User: The target is a heme iron utilization protein from Opitutae: MSTPESPLSSQDIARIIGHMNEDHADSVLAYAQHFGRLPEASAAQIVKLDADSLTMNAQIGNDSKTIKVPFGHSLESAHDAHMTMVQMSKAAKRALADKA

The starting antibody Fv, numbered sequentially along each chain, is: VH: EVQLVESGGGVVQPGGSLRLSCAASGFTFSVIDMHWVRQAPGKGLEWVSVIRWFGGSTYYADSVKGRFSISRDDSKNSLYLQMNSLRTEDTALYYCAKAPDPFDPDLDPNDTGLRVWGQGTTVTVSS VL: QSVLTQPPSASGTPGQRVTISCSGSSSIFGRYGVNWYQQLPGTAPKLLIYSNNKRASGVPDRFSGSKSGTSASLAISGLQSEDEADYYCAAGDNDNSLVFGGGTKLTVL

Predicted starting complex, target first:
Amino acid sequence: MSTPESPLSSQDIARIIGHMNEDHADSVLAYAQHFGRLPEASAAQIVKLDADSLTMNAQIGNDSKTIKVPFGHSLESAHDAHMTMVQMSKAAKRALADKA
Amino acid sequence: EVQLVESGGGVVQPGGSLRLSCAASGFTFSVIDMHWVRQAPGKGLEWVSVIRWFGGSTYYADSVKGRFSISRDDSKNSLYLQMNSLRTEDTALYYCAKAPDPFDPDLDPNDTGLRVWGQGTTVTVSS
Amino acid sequence: QSVLTQPPSASGTPGQRVTISCSGSSSIFGRYGVNWYQQLPGTAPKLLIYSNNKRASGVPDRFSGSKSGTSASLAISGLQSEDEADYYCAAGDNDNSLVFGGGTKLTVL
Repeated sequence: MSTPESPLSSQDIARIIGHMNEDHADSVLAYAQHFGRLPEASAAQIVKLDADSLTMNAQIGNDSKTIKVPFGHSLESAHDAHMTMVQMSKAAKRALADKA
Repeated sequence: EVQLVESGGGVVQPGGSLRLSCAASGFTFSVIDMHWVRQAPGKGLEWVSVIRWFGGSTYYADSVKGRFSISRDDSKNSLYLQMNSLRTEDTALYYCAKAPDPFDPDLDPNDTGLRVWGQGTTVTVSS
Repeated sequence: QSVLTQPPSASGTPGQRVTISCSGSSSIFGRYGVNWYQQLPGTAPKLLIYSNNKRASGVPDRFSGSKSGTSASLAISGLQSEDEADYYCAAGDNDNSLVFGGGTKLTVL
């Protein structure tokens, strides 16, 4: 039995966005390509994250498109956030690799 | 390249205090759990403490609870260990170590492998 | 008395395959992956194996790990003189702490 974790704070959100965009850009691009249904996207950045969804700007040629991807549940903590986003990364990368 | 460099070790009498530092570079420090591990002369590795990247959470080995305090300053990419009420059995080489990136999609959920270690800083507690 | 139990020493000759065992409780081994660290004389520990059997970056494939029940093993095939080191198994002890085995000194004869 684990103790309840702290709620997802605005500071946690900022850290997650920064880290994902800086160090996991491949995962962010995969989110846009797979969950955003933008297979032609060449780059993406997370611009907003809240308990219910993430919002990205995706680059397609010379255009930028904003997409919102729901998590399917409300994130309850930073732990829930990183577990959810890791599972999203795995799912997106697997789906894109299967199409190659 | 990921680097961890410890400093602040020295010689101190029982009951004294020291503050260790660990300077980190080459990774996004603010989203990584950080650990201290020590090794007494001629002995094995002993886990000392962890600080989580979120929630301010800190945890300690029973042998140091109430005497040691781990902290971090994300703006300086720095980890600290405040050691108070030092005892001769605290004499050791103190390493800082980097936990796995929690957002790595290849990570198993319960992966506890300490990826990178510093070279350590020596603490000697003697009268 | 370590929660993880390792033999204090092991030995082999160059080219030989050696194994180093690590015994743990079912609660630890049922939940946490076993990690293995190499510590060459006078140096910091280096992660060799994590999550039971995954090699860390740059670790040769002659190092391998396994876990079954309450026992884990590090195997070194094609033993070389530079493999002479101390080897530690490790795992999570609960959600928040880590535990190390007592270490095994490997001598290459």

Reply: Every structure and outcome here is computed rather than measured.

User: How does VH D104M fare?

Reply: It ranks far worse than the starting design, our reference. VH Asp104 in CDR-H3 only grazes target His24 and Val86, yet methionine leaves no reliable binding pose. Such light contacts do not explain the loss.

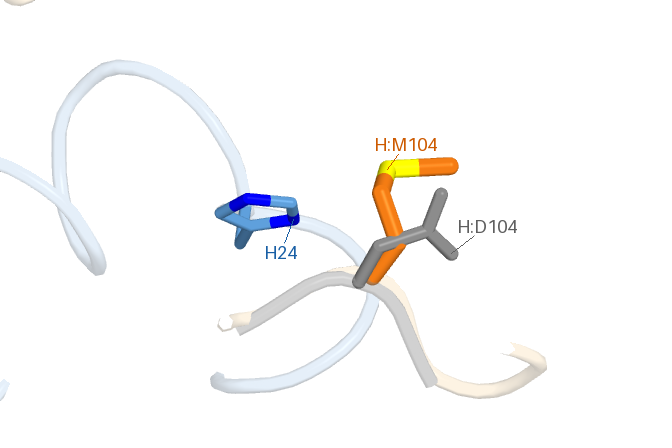
VH D104M near target His24, with the old side chain gray, the new one orange and target residues blue. Only one of the repeated predictions is pictured each time, with dashes for its possible hydrogen bonds; the description keeps to bonds found in a majority of the models.

User: What about VH F54Y/F103S?

Reply: The pair comes out far behind in the prediction, with no dependable pose. In the reference, VH Phe54 in CDR-H2 rests on target Ala78, while VH Phe103 in CDR-H3 nestles among target Ile16, His19, Met20, His82 and Met85. Serine probably leaves that largely hydrophobic site unfilled, though neither replacement is isolated.

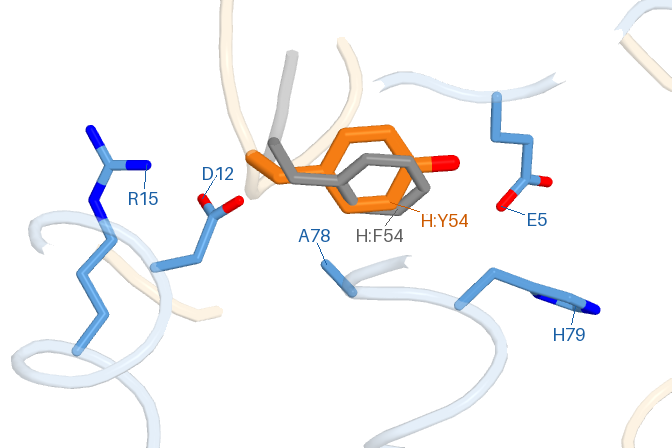
VH F54Y laid onto the reference pose, near target Asp12, Ala78 and His79.

User: And VH T28I?

Reply: It is far inferior by the score. VH Thr28 in CDR-H1 lies against target His19 and hydrogen-bonds to target Asp23. Isoleucine is bulkier and has no hydroxyl, which may be why the complex becomes uncertain.

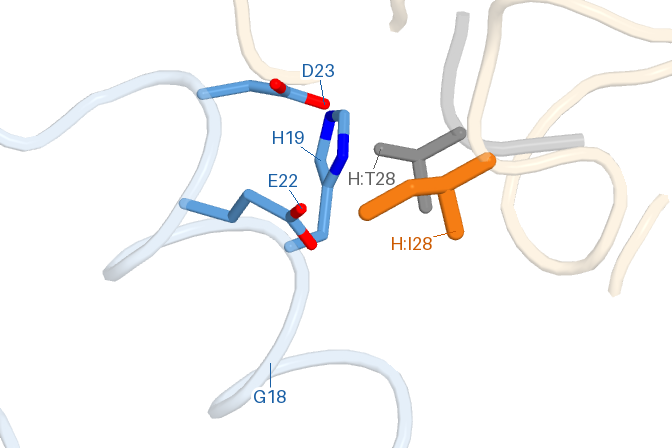
VH T28I beside target His19, Glu22 and Asp23.

User: What does VH F54L/F103R do?

Reply: It is computed to be strongly unfavorable, and no convincing pose emerges. Both aromatic rings are gone, and arginine would bring a charge to the site lined by target Ile16 and Met20. Either replacement could be responsible.

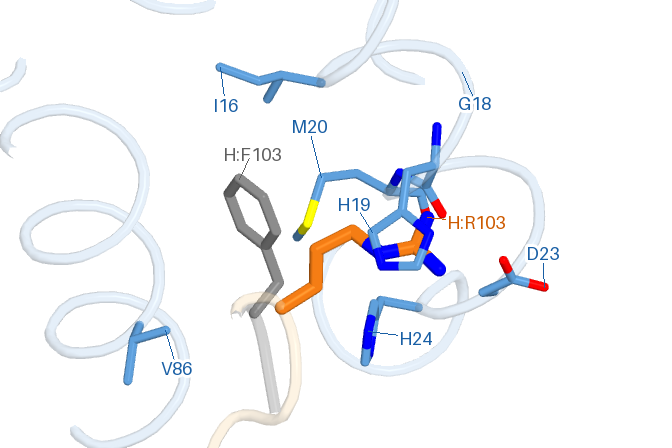
VH F103R laid onto the reference pose, among target Ile16, His19 and Met20.

User: How about VH S30T/VL D95Y?

Reply: This round ranks about level, so the reference stays. In CDR-H1, VH Thr30 leans on target Arg15, which serine only brushes. In CDR-L3, VL Asp95 hardly reaches target Ser2, whereas tyrosine packs against and hydrogen-bonds to target His79. The added contacts bring no clear predicted gain.

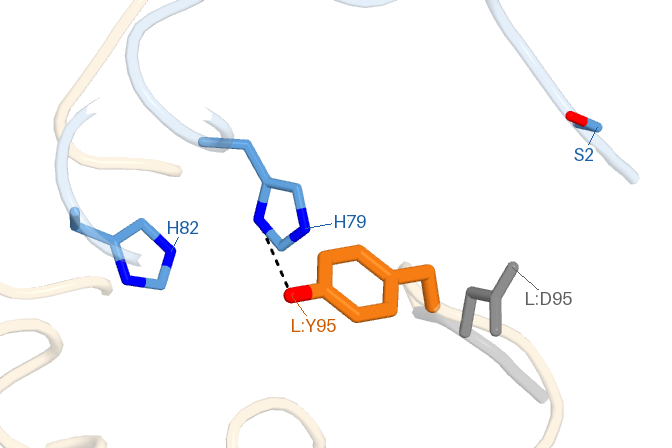
VL D95Y with target Ser2, His79 and His82.

User: What happens with VH S30E/F103L?

Reply: It ranks much worse and lacks a trustworthy pose. Glutamate might seem to suit nearby target Arg15, but any benefit is hidden. Leucine, although hydrophobic, may not match the flat ring of VH Phe103 against target His19 and His82.

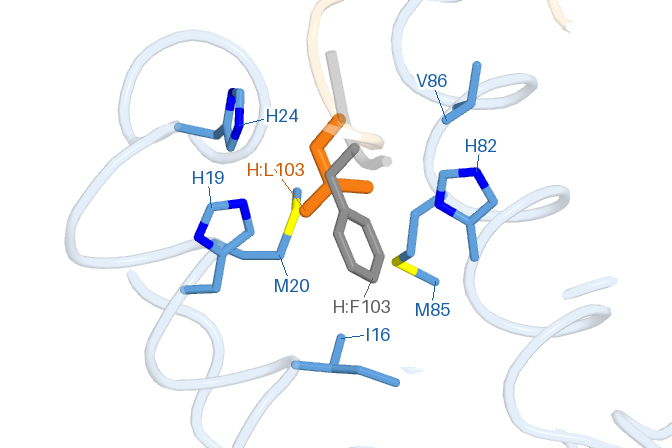
VH F103L among target His19, Met20, His82 and Met85.

User: And VH W53F/F103L?

Reply: The prediction puts it far behind, without a settled pose. VH Trp53 in CDR-H2 covers target Arg15, Ile16 and Ala78. Shrinking it along with VH Phe103 plausibly loosens the packing around target Ile16, which both touch.

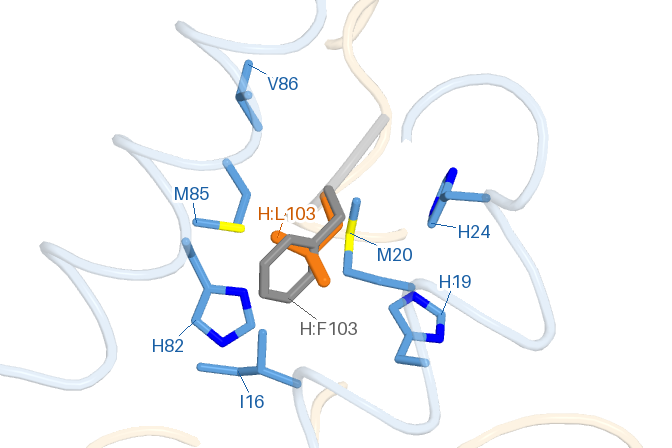
VH F103L with target Ile16, His24 and Val86.

User: Where does VH V31H/F54S land?

Reply: It is greatly inferior by the score, and its placement is uncertain. VH Val31 in CDR-H1 sits against target Arg15 and His19, where histidine may be too large. Serine also removes the VH Phe54 ring from target Ala78, so the cause is ambiguous.

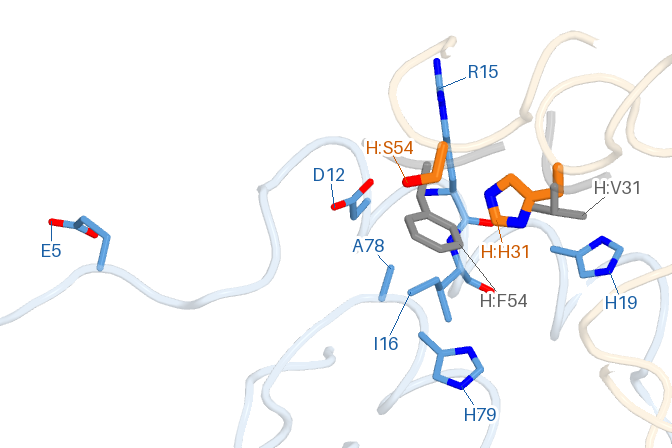
VH V31H/F54S near target Arg15, His19 and Ala78.

User: What about VH V31N alone?

Reply: That ranks far worse, with no reliable pose. Asparagine is close to valine in size but polar, which suggests that this spot against target Arg15 and His19 prefers a nonpolar side chain.

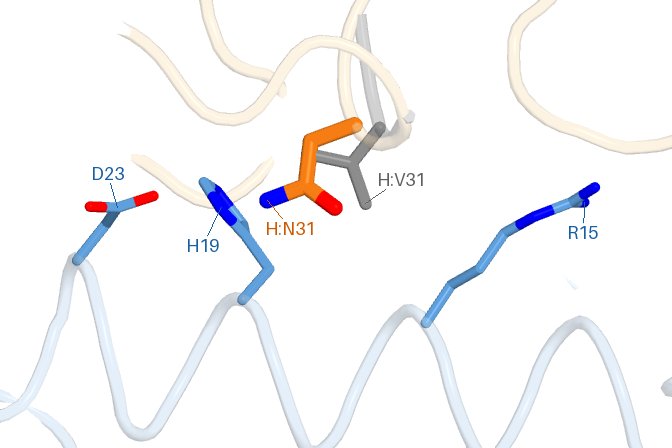
VH V31N laid onto the reference pose, beside target Arg15, His19 and Asp23.

User: How does VH V31Y/P102A compare?

Reply: It is computed to be very unfavorable, leaving the docking unresolved. Tyrosine may crowd target His19. VH Pro102 in CDR-H3 presses on target His82 and hydrogen-bonds to it through its own backbone. Alanine could keep that bond but may loosen the loop.

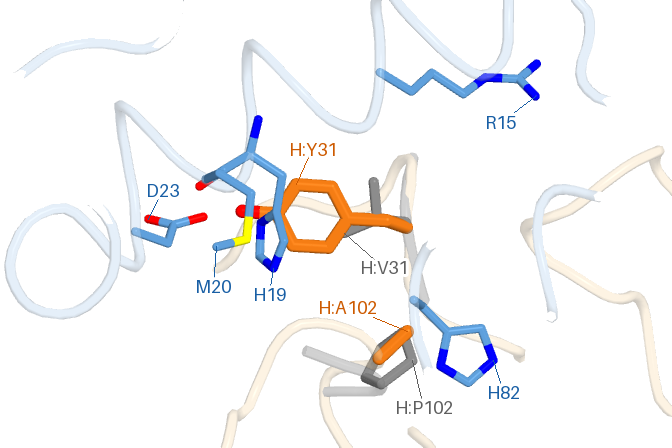
VH V31Y/P102A laid onto the reference pose, near target Arg15, His19 and His82.

User: And VH P102T/P105R?

Reply: The pair comes out far behind, with no credible pose. In the reference, VH Pro102 meets target His82, and VH Pro105 lies on target Ser89 and Lys93. Losing both prolines may relax CDR-H3, and arginine could be repelled by that lysine.

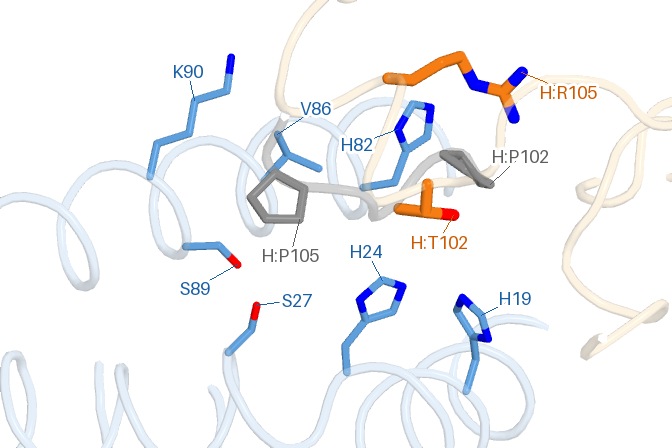
VH P102T/P105R laid onto the reference pose, near target His82, Ser89 and Lys90.

User: What does VH T28S give?

Reply: It ranks better and becomes the reference. VH Ser28 keeps the hydrogen bond to target Asp23 and the packing against target His19, and adds a hydrogen bond to that histidine. Set beside the isoleucine result, this suggests a preference for a small side chain with a hydroxyl.

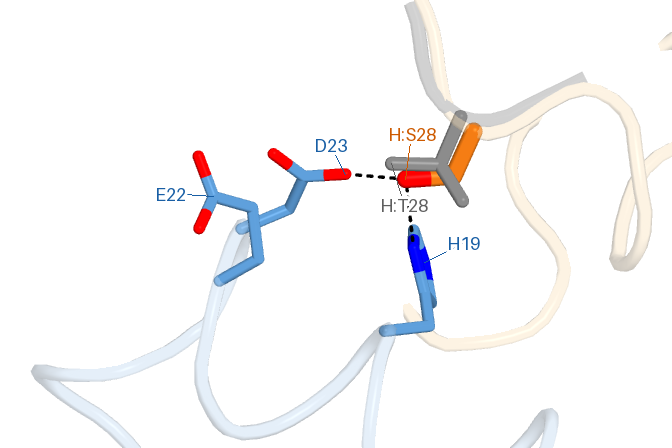
VH T28S with target His19, Glu22 and Asp23.

User: How about VH G55L/P102T on that design?

Reply: It is far inferior by the score and has no dependable pose. VH Gly55 in CDR-H2 only skims target Ser6, while VH Pro102 contacts target His82. Glycine and proline both shape backbones, so either replacement could distort its loop.

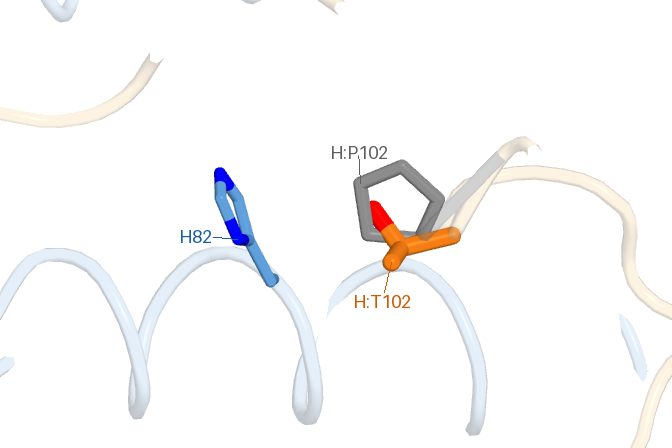
VH P102T beside target His82.

User: What comes of VH W53Y/G56D?

Reply: This pair comes out ahead and joins VH T28S in the reference. VH Trp53 lies on target Ile16 and Ala78; tyrosine instead packs against and hydrogen-bonds to target His82, while its backbone bonds to target Arg15. Also in CDR-H2, VH Gly56 has no steady contact, but aspartate forms a salt bridge with target Arg15. Either replacement may supply the gain.

Elsewhere, VH Phe54 trades target His79 for target Leu8 and Asp12. There are apparent costs too: VH Ser28 loses its bond to target Asp23, VH Pro102 loses its backbone bond to target His82, and VH Asp101 nears the like-charged target Asp23.

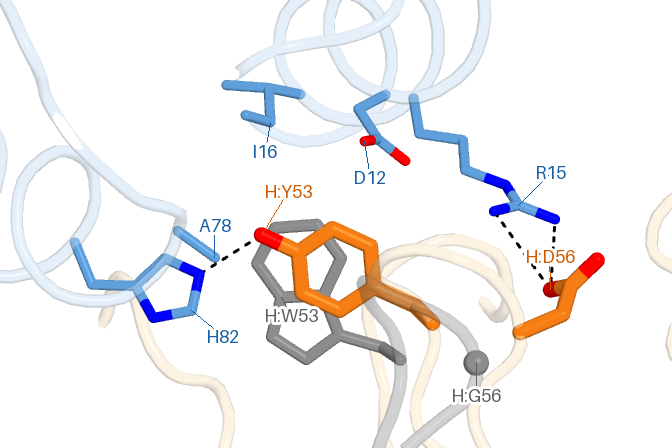
VH W53Y/G56D with target Arg15, Ile16, Ala78 and His82.

User: And VH S30Y/V31A?

Reply: It is far superior by the score, and both replacements carry forward. Where VH Ser30 scarcely meets target Arg15, tyrosine stretches along target Arg15, Gly18 and His19, hydrogen-bonding to the backbone of the latter two and to target Glu22. VH Ala31 keeps valine's contact with target His19 but gives up target Arg15. It may make room for the ring, though neither replacement is tried alone.

VH Ser28 also switches its hydrogen bond from target His19 back to target Asp23, and VH Asp101 no longer sits close to that acid.

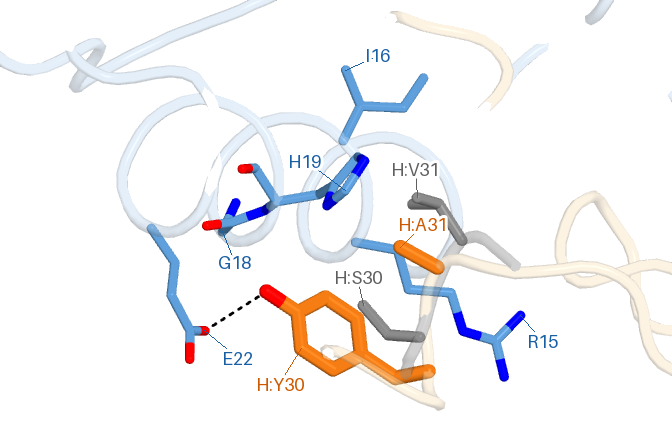
VH S30Y/V31A with target Arg15, Gly18, His19 and Glu22.

User: How does VH F103Y fare?

Reply: It ranks far worse, so the reference stands. VH Phe103 is surrounded by target Ile16, His19, Met20, His24, His82 and Met85, and adding just a hydroxyl leaves no reliable pose. The site probably cannot accept the extra length or polarity.

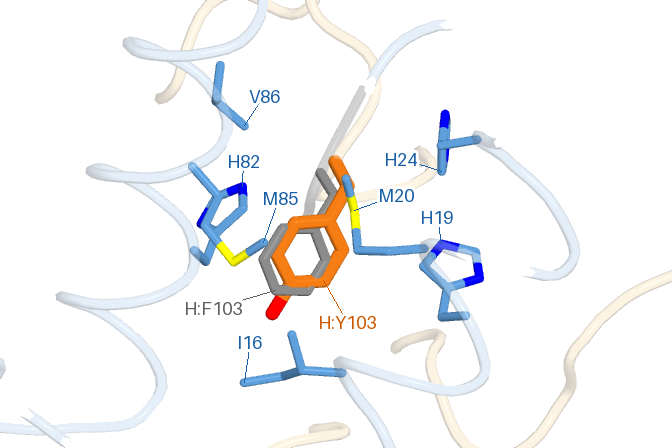
VH F103Y among target Ile16, His19, Met20, His24, His82 and Met85.

User: Which design is best overall, and what does this target want?

Reply: The best carries VH T28S/S30Y/V31A/W53Y/G56D and ranks far better than the start, with a confidently predicted interface: VH: EVQLVESGGGVVQPGGSLRLSCAASGFSFYAIDMHWVRQAPGKGLEWVSVIRYFGDSTYYADSVKGRFSISRDDSKNSLYLQMNSLRTEDTALYYCAKAPDPFDPDLDPNDTGLRVWGQGTTVTVSS VL: QSVLTQPPSASGTPGQRVTISCSGSSSIFGRYGVNWYQQLPGTAPKLLIYSNNKRASGVPDRFSGSKSGTSASLAISGLQSEDEADYYCAAGDNDNSLVFGGGTKLTVL

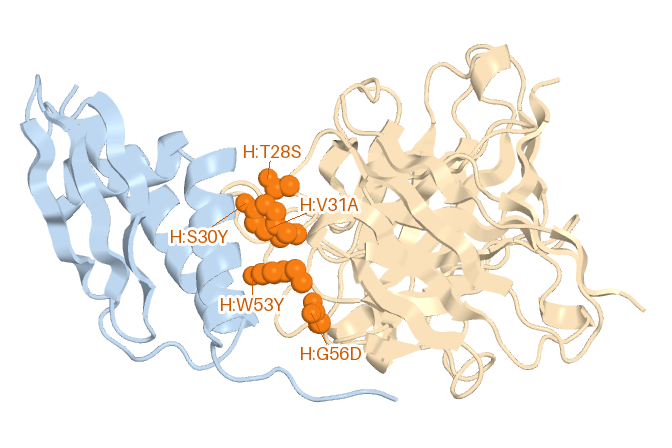
The final complex, with the target pale blue, the binder pale orange and side chains that differ from the start as orange spheres.

The predictions favor phenylalanine at VH 103, lodged between the target helices bearing His19 and His82. Every variant that changes it falls far behind, although only tyrosine is tried alone. In CDR-H1, they favor a small hydroxyl side chain at VH 28 facing target Asp23, and tyrosine at VH 30 along the helix, paired with a small nonpolar residue at VH 31. In CDR-H2, they favor VH Tyr53 reaching target His82 together with VH Asp56, which joins framework VH Asp74 in pairing with target Arg15.

They disfavor isoleucine at VH 28, polar or bulky residues at VH 31, and methionine in place of VH Asp104. Keeping VH Phe54, Gly55, Pro102 and Pro105 also looks prudent, though that evidence comes only from paired replacements.